Helix swaps on a minibinder for an HMA domain

The target is an HMA domain-containing protein from Tumebacillus, and the site on it poses a mixed chemical problem. One exposed aromatic residue, F28, offers a greasy surface, and the small A50 and A51 lie nearby. Around them are charges of both signs: R49 is positive, while D47, E48, D55 and D62 are negative. Q26 and Q58 add polar groups. A binder has to cover the greasy part while giving each charge a suitable partner.

Target sequence: MAIHKLFVKGMSHPGDCEKIGHALRQVFGIQEVTINYHDAEVTVSYDERAASLHDFQQAIDDCGFQATAE

The binder is a 93-residue minibinder that meets this site with two of its helices, helix 1 and helix 3.

Starting binder sequence: SSSSAEEALRNFRRQLRTLNRELSELRNMLNDPDAESISPEEFIEDKKFMKKQMKEIAKQVKIHIIELRESGDLDDAQLFEDFLEFLEEVIAQ

The two are predicted to dock like this:
Amino acid sequence: MAIHKLFVKGMSHPGDCEKIGHALRQVFGIQEVTINYHDAEVTVSYDERAASLHDFQQAIDDCGFQATAE
Amino acid sequence: SSSSAEEALRNFRRQLRTLNRELSELRNMLNDPDAESISPEEFIEDKKFMKKQMKEIAKQVKIHIIELRESGDLDDAQLFEDFLEFLEEVIAQ
Repeated sequence: MAIHKLFVKGMSHPGDCEKIGHALRQVFGIQEVTINYHDAEVTVSYDERAASLHDFQQAIDDCGFQATAE
Repeated sequence: SSSSAEEALRNFRRQLRTLNRELSELRNMLNDPDAESISPEEFIEDKKFMKKQMKEIAKQVKIHIIELRESGDLDDAQLFEDFLEFLEEVIAQ
């Protein structure tokens, strides 16, 4: 199990949080998604056998936002 | 090479993400008060189809594992074996 934080550019409305959350929850192996709107931060908890950080970045990119990981 | 194997694994994961999205959309249609276009029987058949698609992906992953082990790419083979273990746990549910 892994936990990573992503910073998401372009998250300007509460509806964006729902889009991003929905997209992330479609990634196979996802456990939990937490979104901090004020800090533009997303935290994912997931099964490392099923997903990598790249998969979450791609899911966010596919719904029109840009994610950077640290 | 490990770059090619990693790309193949990412493509399998993307296929599963697409299947998850499709199942989520079907569940939403089933729970919609105006969901006359989908019945519980149709949802069960679609879920069975999605499970069949996951089994097809598992077959393809197994072929990749054999090829990677035969070529000596054991680290890449382990990545696919870990993914297969998870996928088969999901299929068994």

In the starting model, L16 on helix 1 and F86, L87 and V90 on helix 3 cover the target's F28. Binder R13 and R17 form salt bridges with the target's D55 and D62, while binder E85 and E89 pair with its R49. Every structure and outcome below is a computer prediction; none has been measured in a laboratory. Each candidate is compared with the working design, meaning the best one so far.

1. The first candidate carries the swap L16R, on helix 1. It is disfavored by the calculation, and the working design stays as it was. L16 rests against the target's F28 in the working design; with arginine there, the model no longer settles on a reliable placement of the binder. A likely reason is that a charged side chain is a poor replacement for a greasy one beside an aromatic ring.

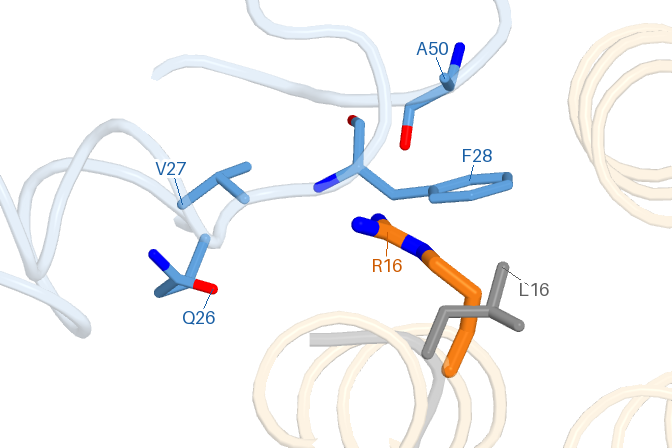
Close-up of L16R, with the old side chain in gray, the new one in orange and the target's Q26, V27, F28 and A50 in blue. Only one of the repeated predictions is pictured each time, with dashes for its possible hydrogen bonds; the text goes by what most predictions agree on, which may be fewer bonds.

2. This candidate combines R14H + L16G on helix 1 with L87H on helix 3. The calculation disfavors the trio, so none of it is kept. Before the swaps, binder R14 hydrogen-bonds to the target's Q58, and L16 and L87 both touch its F28. Afterwards no dependable binding pose emerges. Losing greasy surface at two places over F28 may contribute, but the three effects cannot be separated.

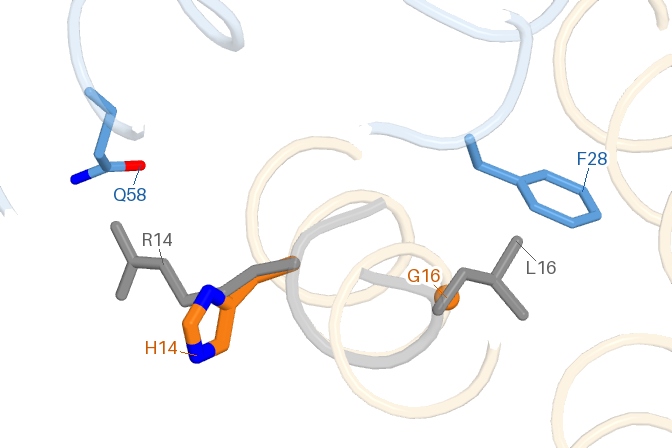
Close-up of R14H and L16G, with the target's F28 and Q58.

3. Next come R13F on helix 1 and F83Q + F86N on helix 3. Together they are disfavored by the calculation, and the working design is unchanged. R13 starts with a salt bridge to the target's D55 and side-chain hydrogen bonds to the backbone of its R49 and A50. F86 covers F28, G29, D47, R49 and A50, whereas F83 makes only marginal contact. The variant's pose is uncertain. Phenylalanine cannot replace arginine's charge, which may matter here, though the blame cannot be assigned to one swap.

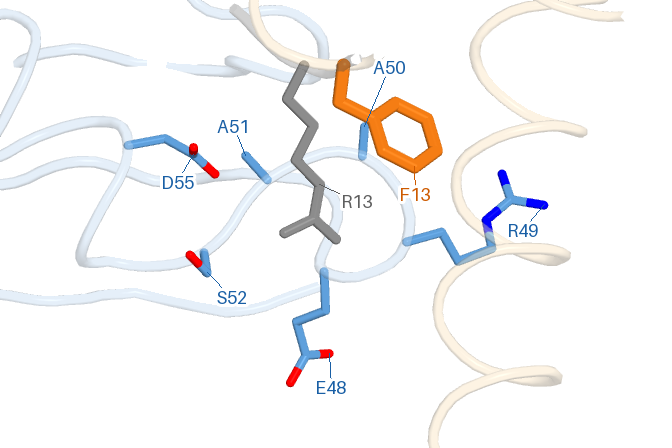
Close-up of R13F, with the target's E48, R49, A50, A51, S52 and D55.

4. R17V is a single swap on helix 1. Once more the calculation disfavors the change, and R17 stays. That arginine lies along the target's Q26, V27 and A59 and forms a salt bridge with D62. With valine the predicted pose becomes unreliable. Valine is shorter and uncharged, so the loss of the partner for D62 is a plausible cause.

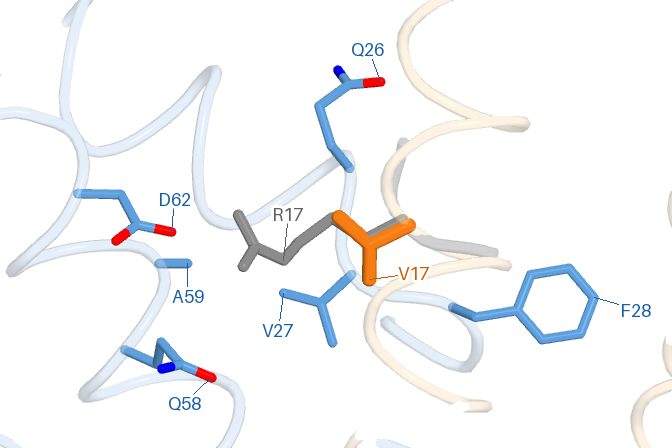
Close-up of R17V, with the target's Q26, V27, F28, Q58, A59 and D62.

5. On helix 3, the swap is L87W. It is disfavored by the calculation and is not carried forward. L87 touches the target's F28, and tryptophan might seem a natural partner for an aromatic ring, yet the model finds no trustworthy arrangement. Tryptophan is much larger than leucine, so crowding is one possible explanation.

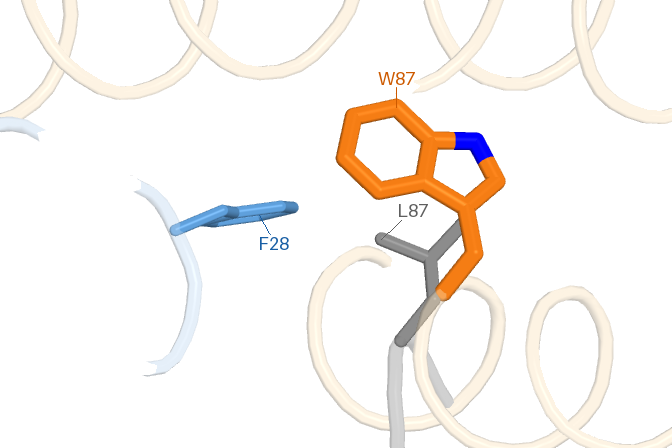
Close-up of L87W, with the target's F28.

6. F86A trims a large side chain on helix 3. This candidate is favored by the calculation and becomes the working design. The smaller A86 still meets the target's F28, R49 and A50 but gives up G29 and D47. Neighboring binder F83 now reaches F28, while R13 loses its packing against A50 and binder E89 comes near the like-charged D47. The gain may reflect the smaller side chain making room for F83.

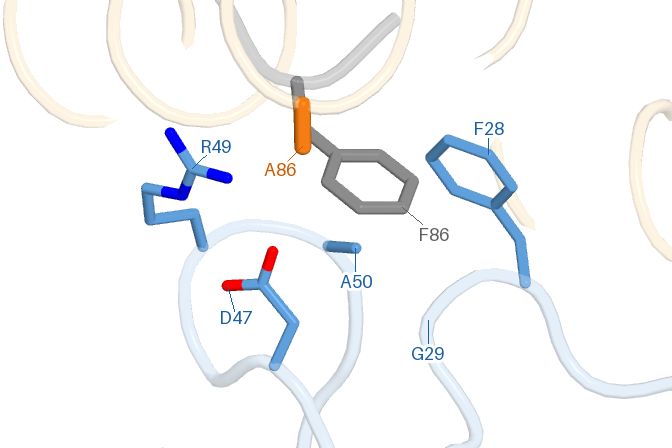
Close-up of F86A, with the target's F28, G29, D47, R49 and A50.

7. Three swaps arrive together: R21V on helix 1 and E85Q + V90L on helix 3. The set is strongly disfavored by the calculation, so the design with A86 remains the working one. R21 touches the target's Q26 and hydrogen-bonds to it through its own backbone, E85 has a salt bridge with R49, and V90 touches F28. None of these contacts can be read confidently in the variant. Glutamine is neutral, so losing a charge opposite R49 may hurt, but no single swap is isolated.

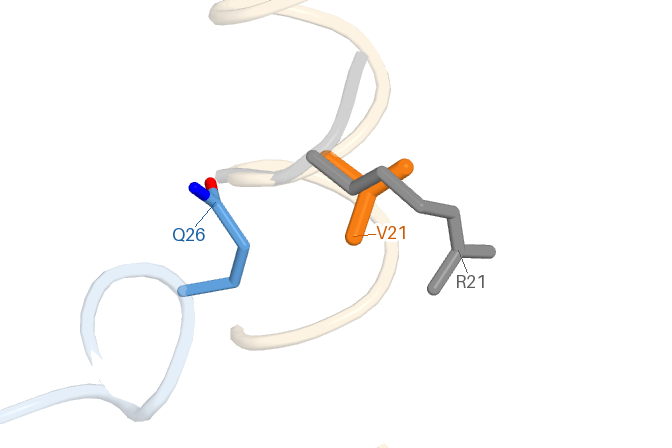
Close-up of R21V, with the target's Q26.

8. L16F returns to the helix 1 position that faces the target's F28. The calculation strongly disfavors it, and leucine is retained. Phenylalanine is as greasy as the site would seem to want, but the model does not commit to a pose. Greasiness alone is evidently not enough here; the bulk and stiffness of the ring may be the difficulty.

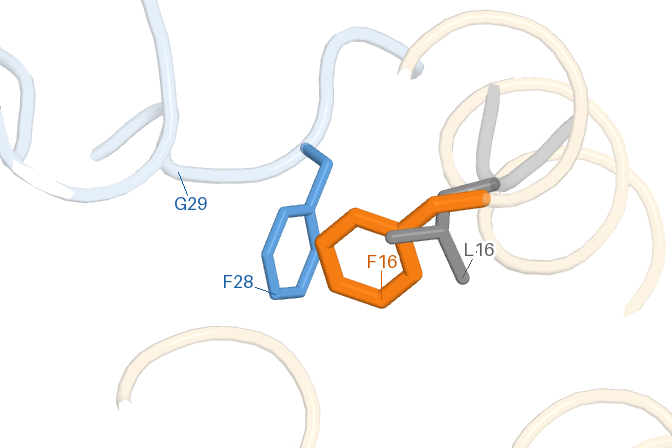
Close-up of L16F, with the target's F28 and G29.

9. This candidate joins R21I on helix 1 to D75E + V90N on helix 3. It is strongly favored by the calculation, and all three swaps enter the working design. I21 keeps its packing against the target's Q26, though the backbone hydrogen bond is no longer listed. N90 still touches F28, and residue 75 has no steady target contact before or after. E89 also no longer sits close to the like-charged D47, which may help. The contacts do not fully explain so large a gain, nor show which swap supplies it.

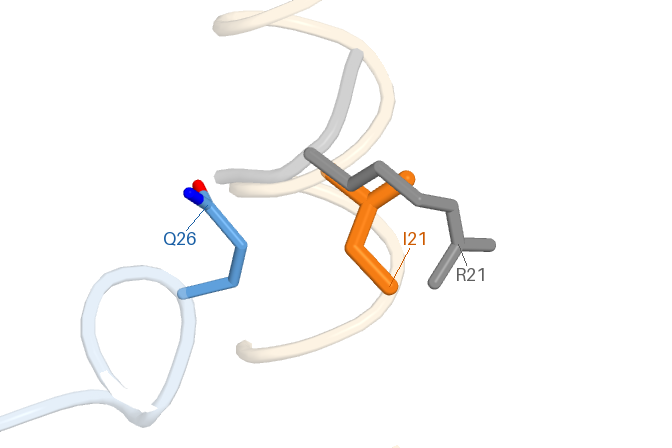
Close-up of R21I, with the target's Q26.

10. L16M exchanges one greasy side chain for another on helix 1. It is favored by the calculation and joins the working design. M16 keeps the contact with the target's F28, and binder A86 is now also listed against that ring. Methionine is greasy like leucine but more flexible, which may let it fit the aromatic surface better.

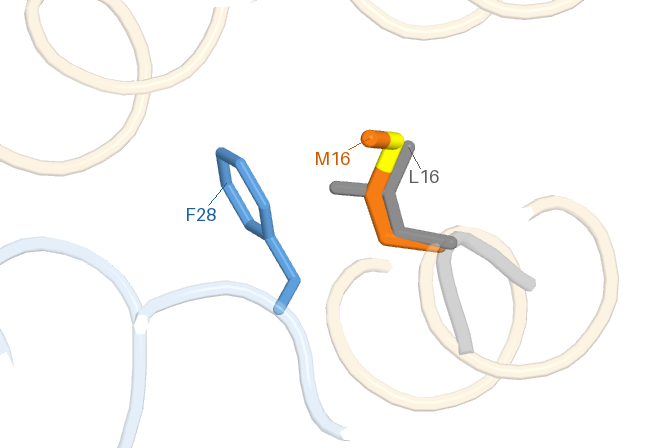
Close-up of L16M, with the target's F28.

11. At position 17, the swap is R17M. The outcome is strongly disfavored by the calculation, and arginine stays in place. M17 still touches the target's Q26 and V27, but the contact with A59 and the salt bridge with D62 are gone. Since some packing survives, the missing charge is the likelier problem.

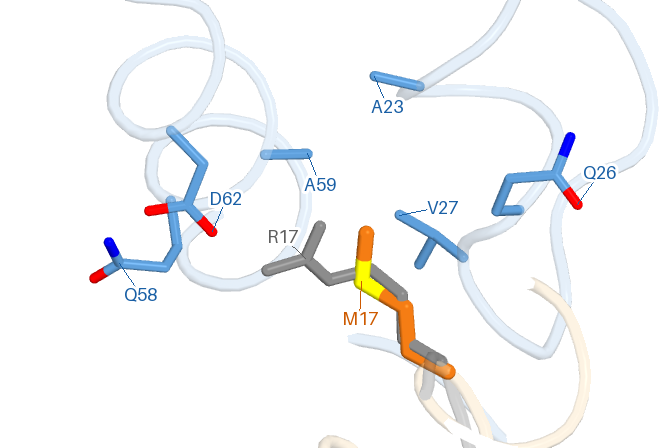
Close-up of R17M, with the target's A23, Q26, V27, Q58, A59 and D62.

12. R13Y tests an aromatic side chain with a polar end on helix 1. The calculation strongly disfavors it, and the working design keeps R13. There, the arginine side chain hydrogen-bonds to the backbone of the target's A50 and packs on A50, A51 and D55. The tyrosine version has no well-defined pose. Tyrosine lacks arginine's positive charge, a probable handicap beside acidic D55.

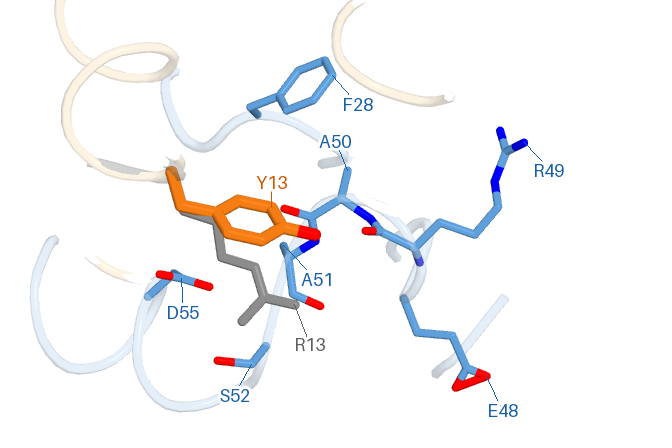
Close-up of R13Y, with the target's F28, E48, R49, A50, A51, S52 and D55.

13. D82R reverses a charge on helix 3. It is disfavored by the calculation, so D82 remains. Both side chains pack on the target's R49, so the contact list alone looks unchanged. The difference is probably electrical: two positive groups repel, whereas aspartate and arginine attract.

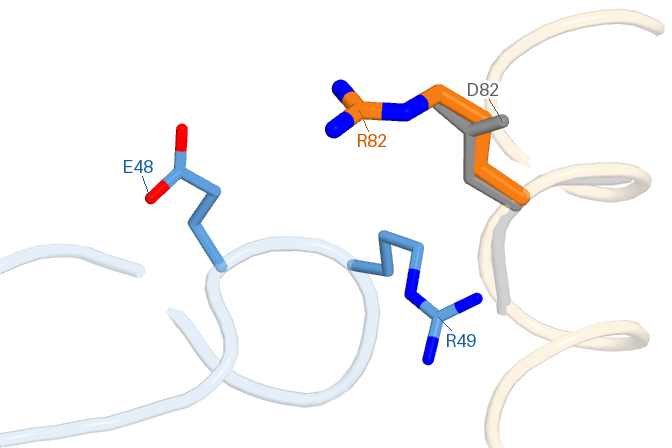
Close-up of D82R, with the target's E48 and R49.

14. The swaps here are R17Q on helix 1 and A86G + E89Q on helix 3. As a group they are strongly disfavored by the calculation and are set aside. In the working design, R17 bridges to the target's D62, A86 touches F28 and R49, and E89 bridges to R49. The variant has no pose firm enough to interpret. Two of the swaps remove charges that have opposite partners, a plausible cause, though the share of each is unknown.

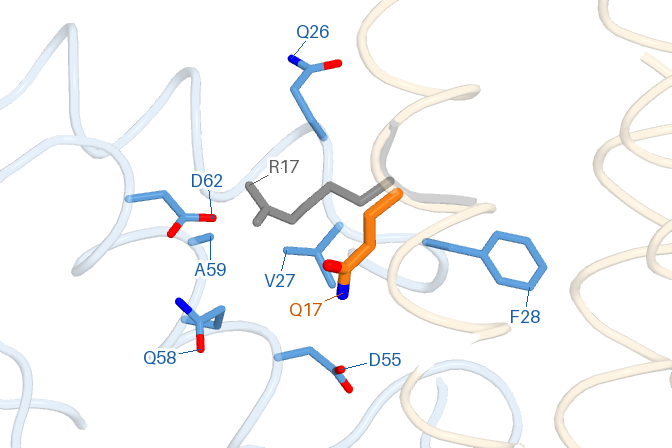
Close-up of R17Q, with the target's Q26, V27, F28, D55, Q58, A59 and D62.

15. L87V shortens a greasy side chain on helix 3. The calculation neither favors nor disfavors it to any clear degree, and the working design keeps leucine. Either residue packs on the target's F28. Both are greasy and modest in size, which may be why they are nearly interchangeable.

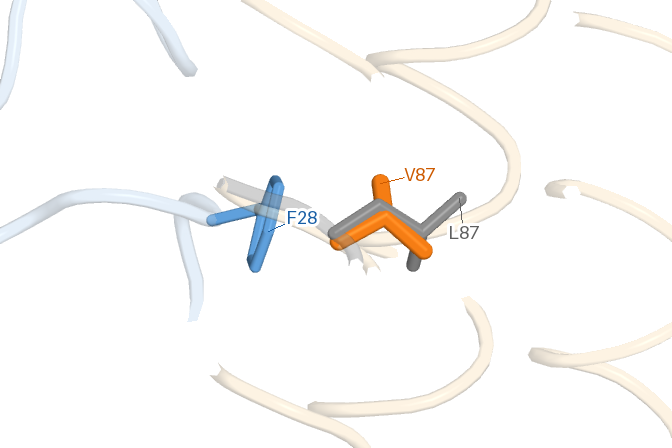
Close-up of L87V, with the target's F28.

16. D82N removes the charge at position 82 without reversing it. The result is about even by the calculation, and D82 is kept. Asparagine, like aspartate, packs on the target's R49. A neutral group does not repel arginine, which may explain why this swap is tolerated.

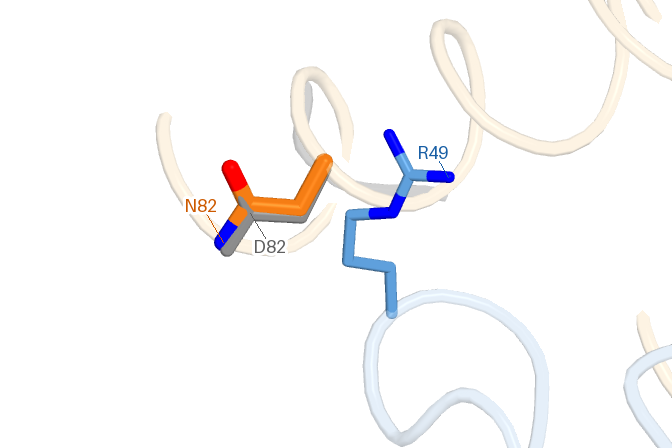
Close-up of D82N, with the target's R49.

The best design overall is therefore the one reached with L16M. It carries L16M, R21I, D75E, F86A and V90N, and is strongly favored by the calculation over the starting binder.

Final binder sequence: SSSSAEEALRNFRRQMRTLNIELSELRNMLNDPDAESISPEEFIEDKKFMKKQMKEIAKQVKIHIIELRESGDLEDAQLFEDFLEALEENIAQ

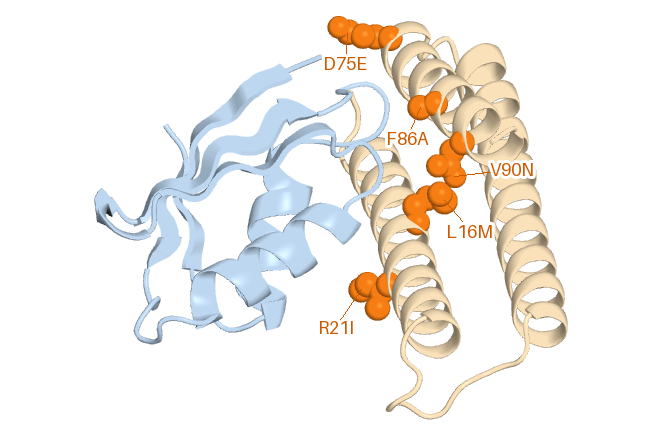
The whole final complex, with the target in pale blue, the binder in pale orange and the side chains that differ from the start as orange spheres.

What does this target want from a binder? Over F28, the predictions favor greasy side chains of measured size. Position 16 does best with methionine, then leucine, while arginine and phenylalanine are disfavored. Position 87 accepts leucine or valine but not tryptophan. At position 86, alanine is favored over phenylalanine, with F83 covering F28 beside it.

Around that center, charge matters. The predictions favor arginine at position 17, facing D62; valine and methionine both fail to replace it. They also favor arginine at 13, near A50 and D55, over tyrosine. Opposite R49, position 82 tolerates aspartate or asparagine but not arginine. Keeping glutamate at 85 and 89 is sensible, though their replacements were tried only alongside other swaps.

Positions 21 and 90 call for more caution. Isoleucine and asparagine there belong to a strongly favored group, valine and leucine to a strongly disfavored one, and neither position was tested alone. The things to avoid are oversized rings against F28, lost positive charge near D55 and D62, and added positive charge beside R49.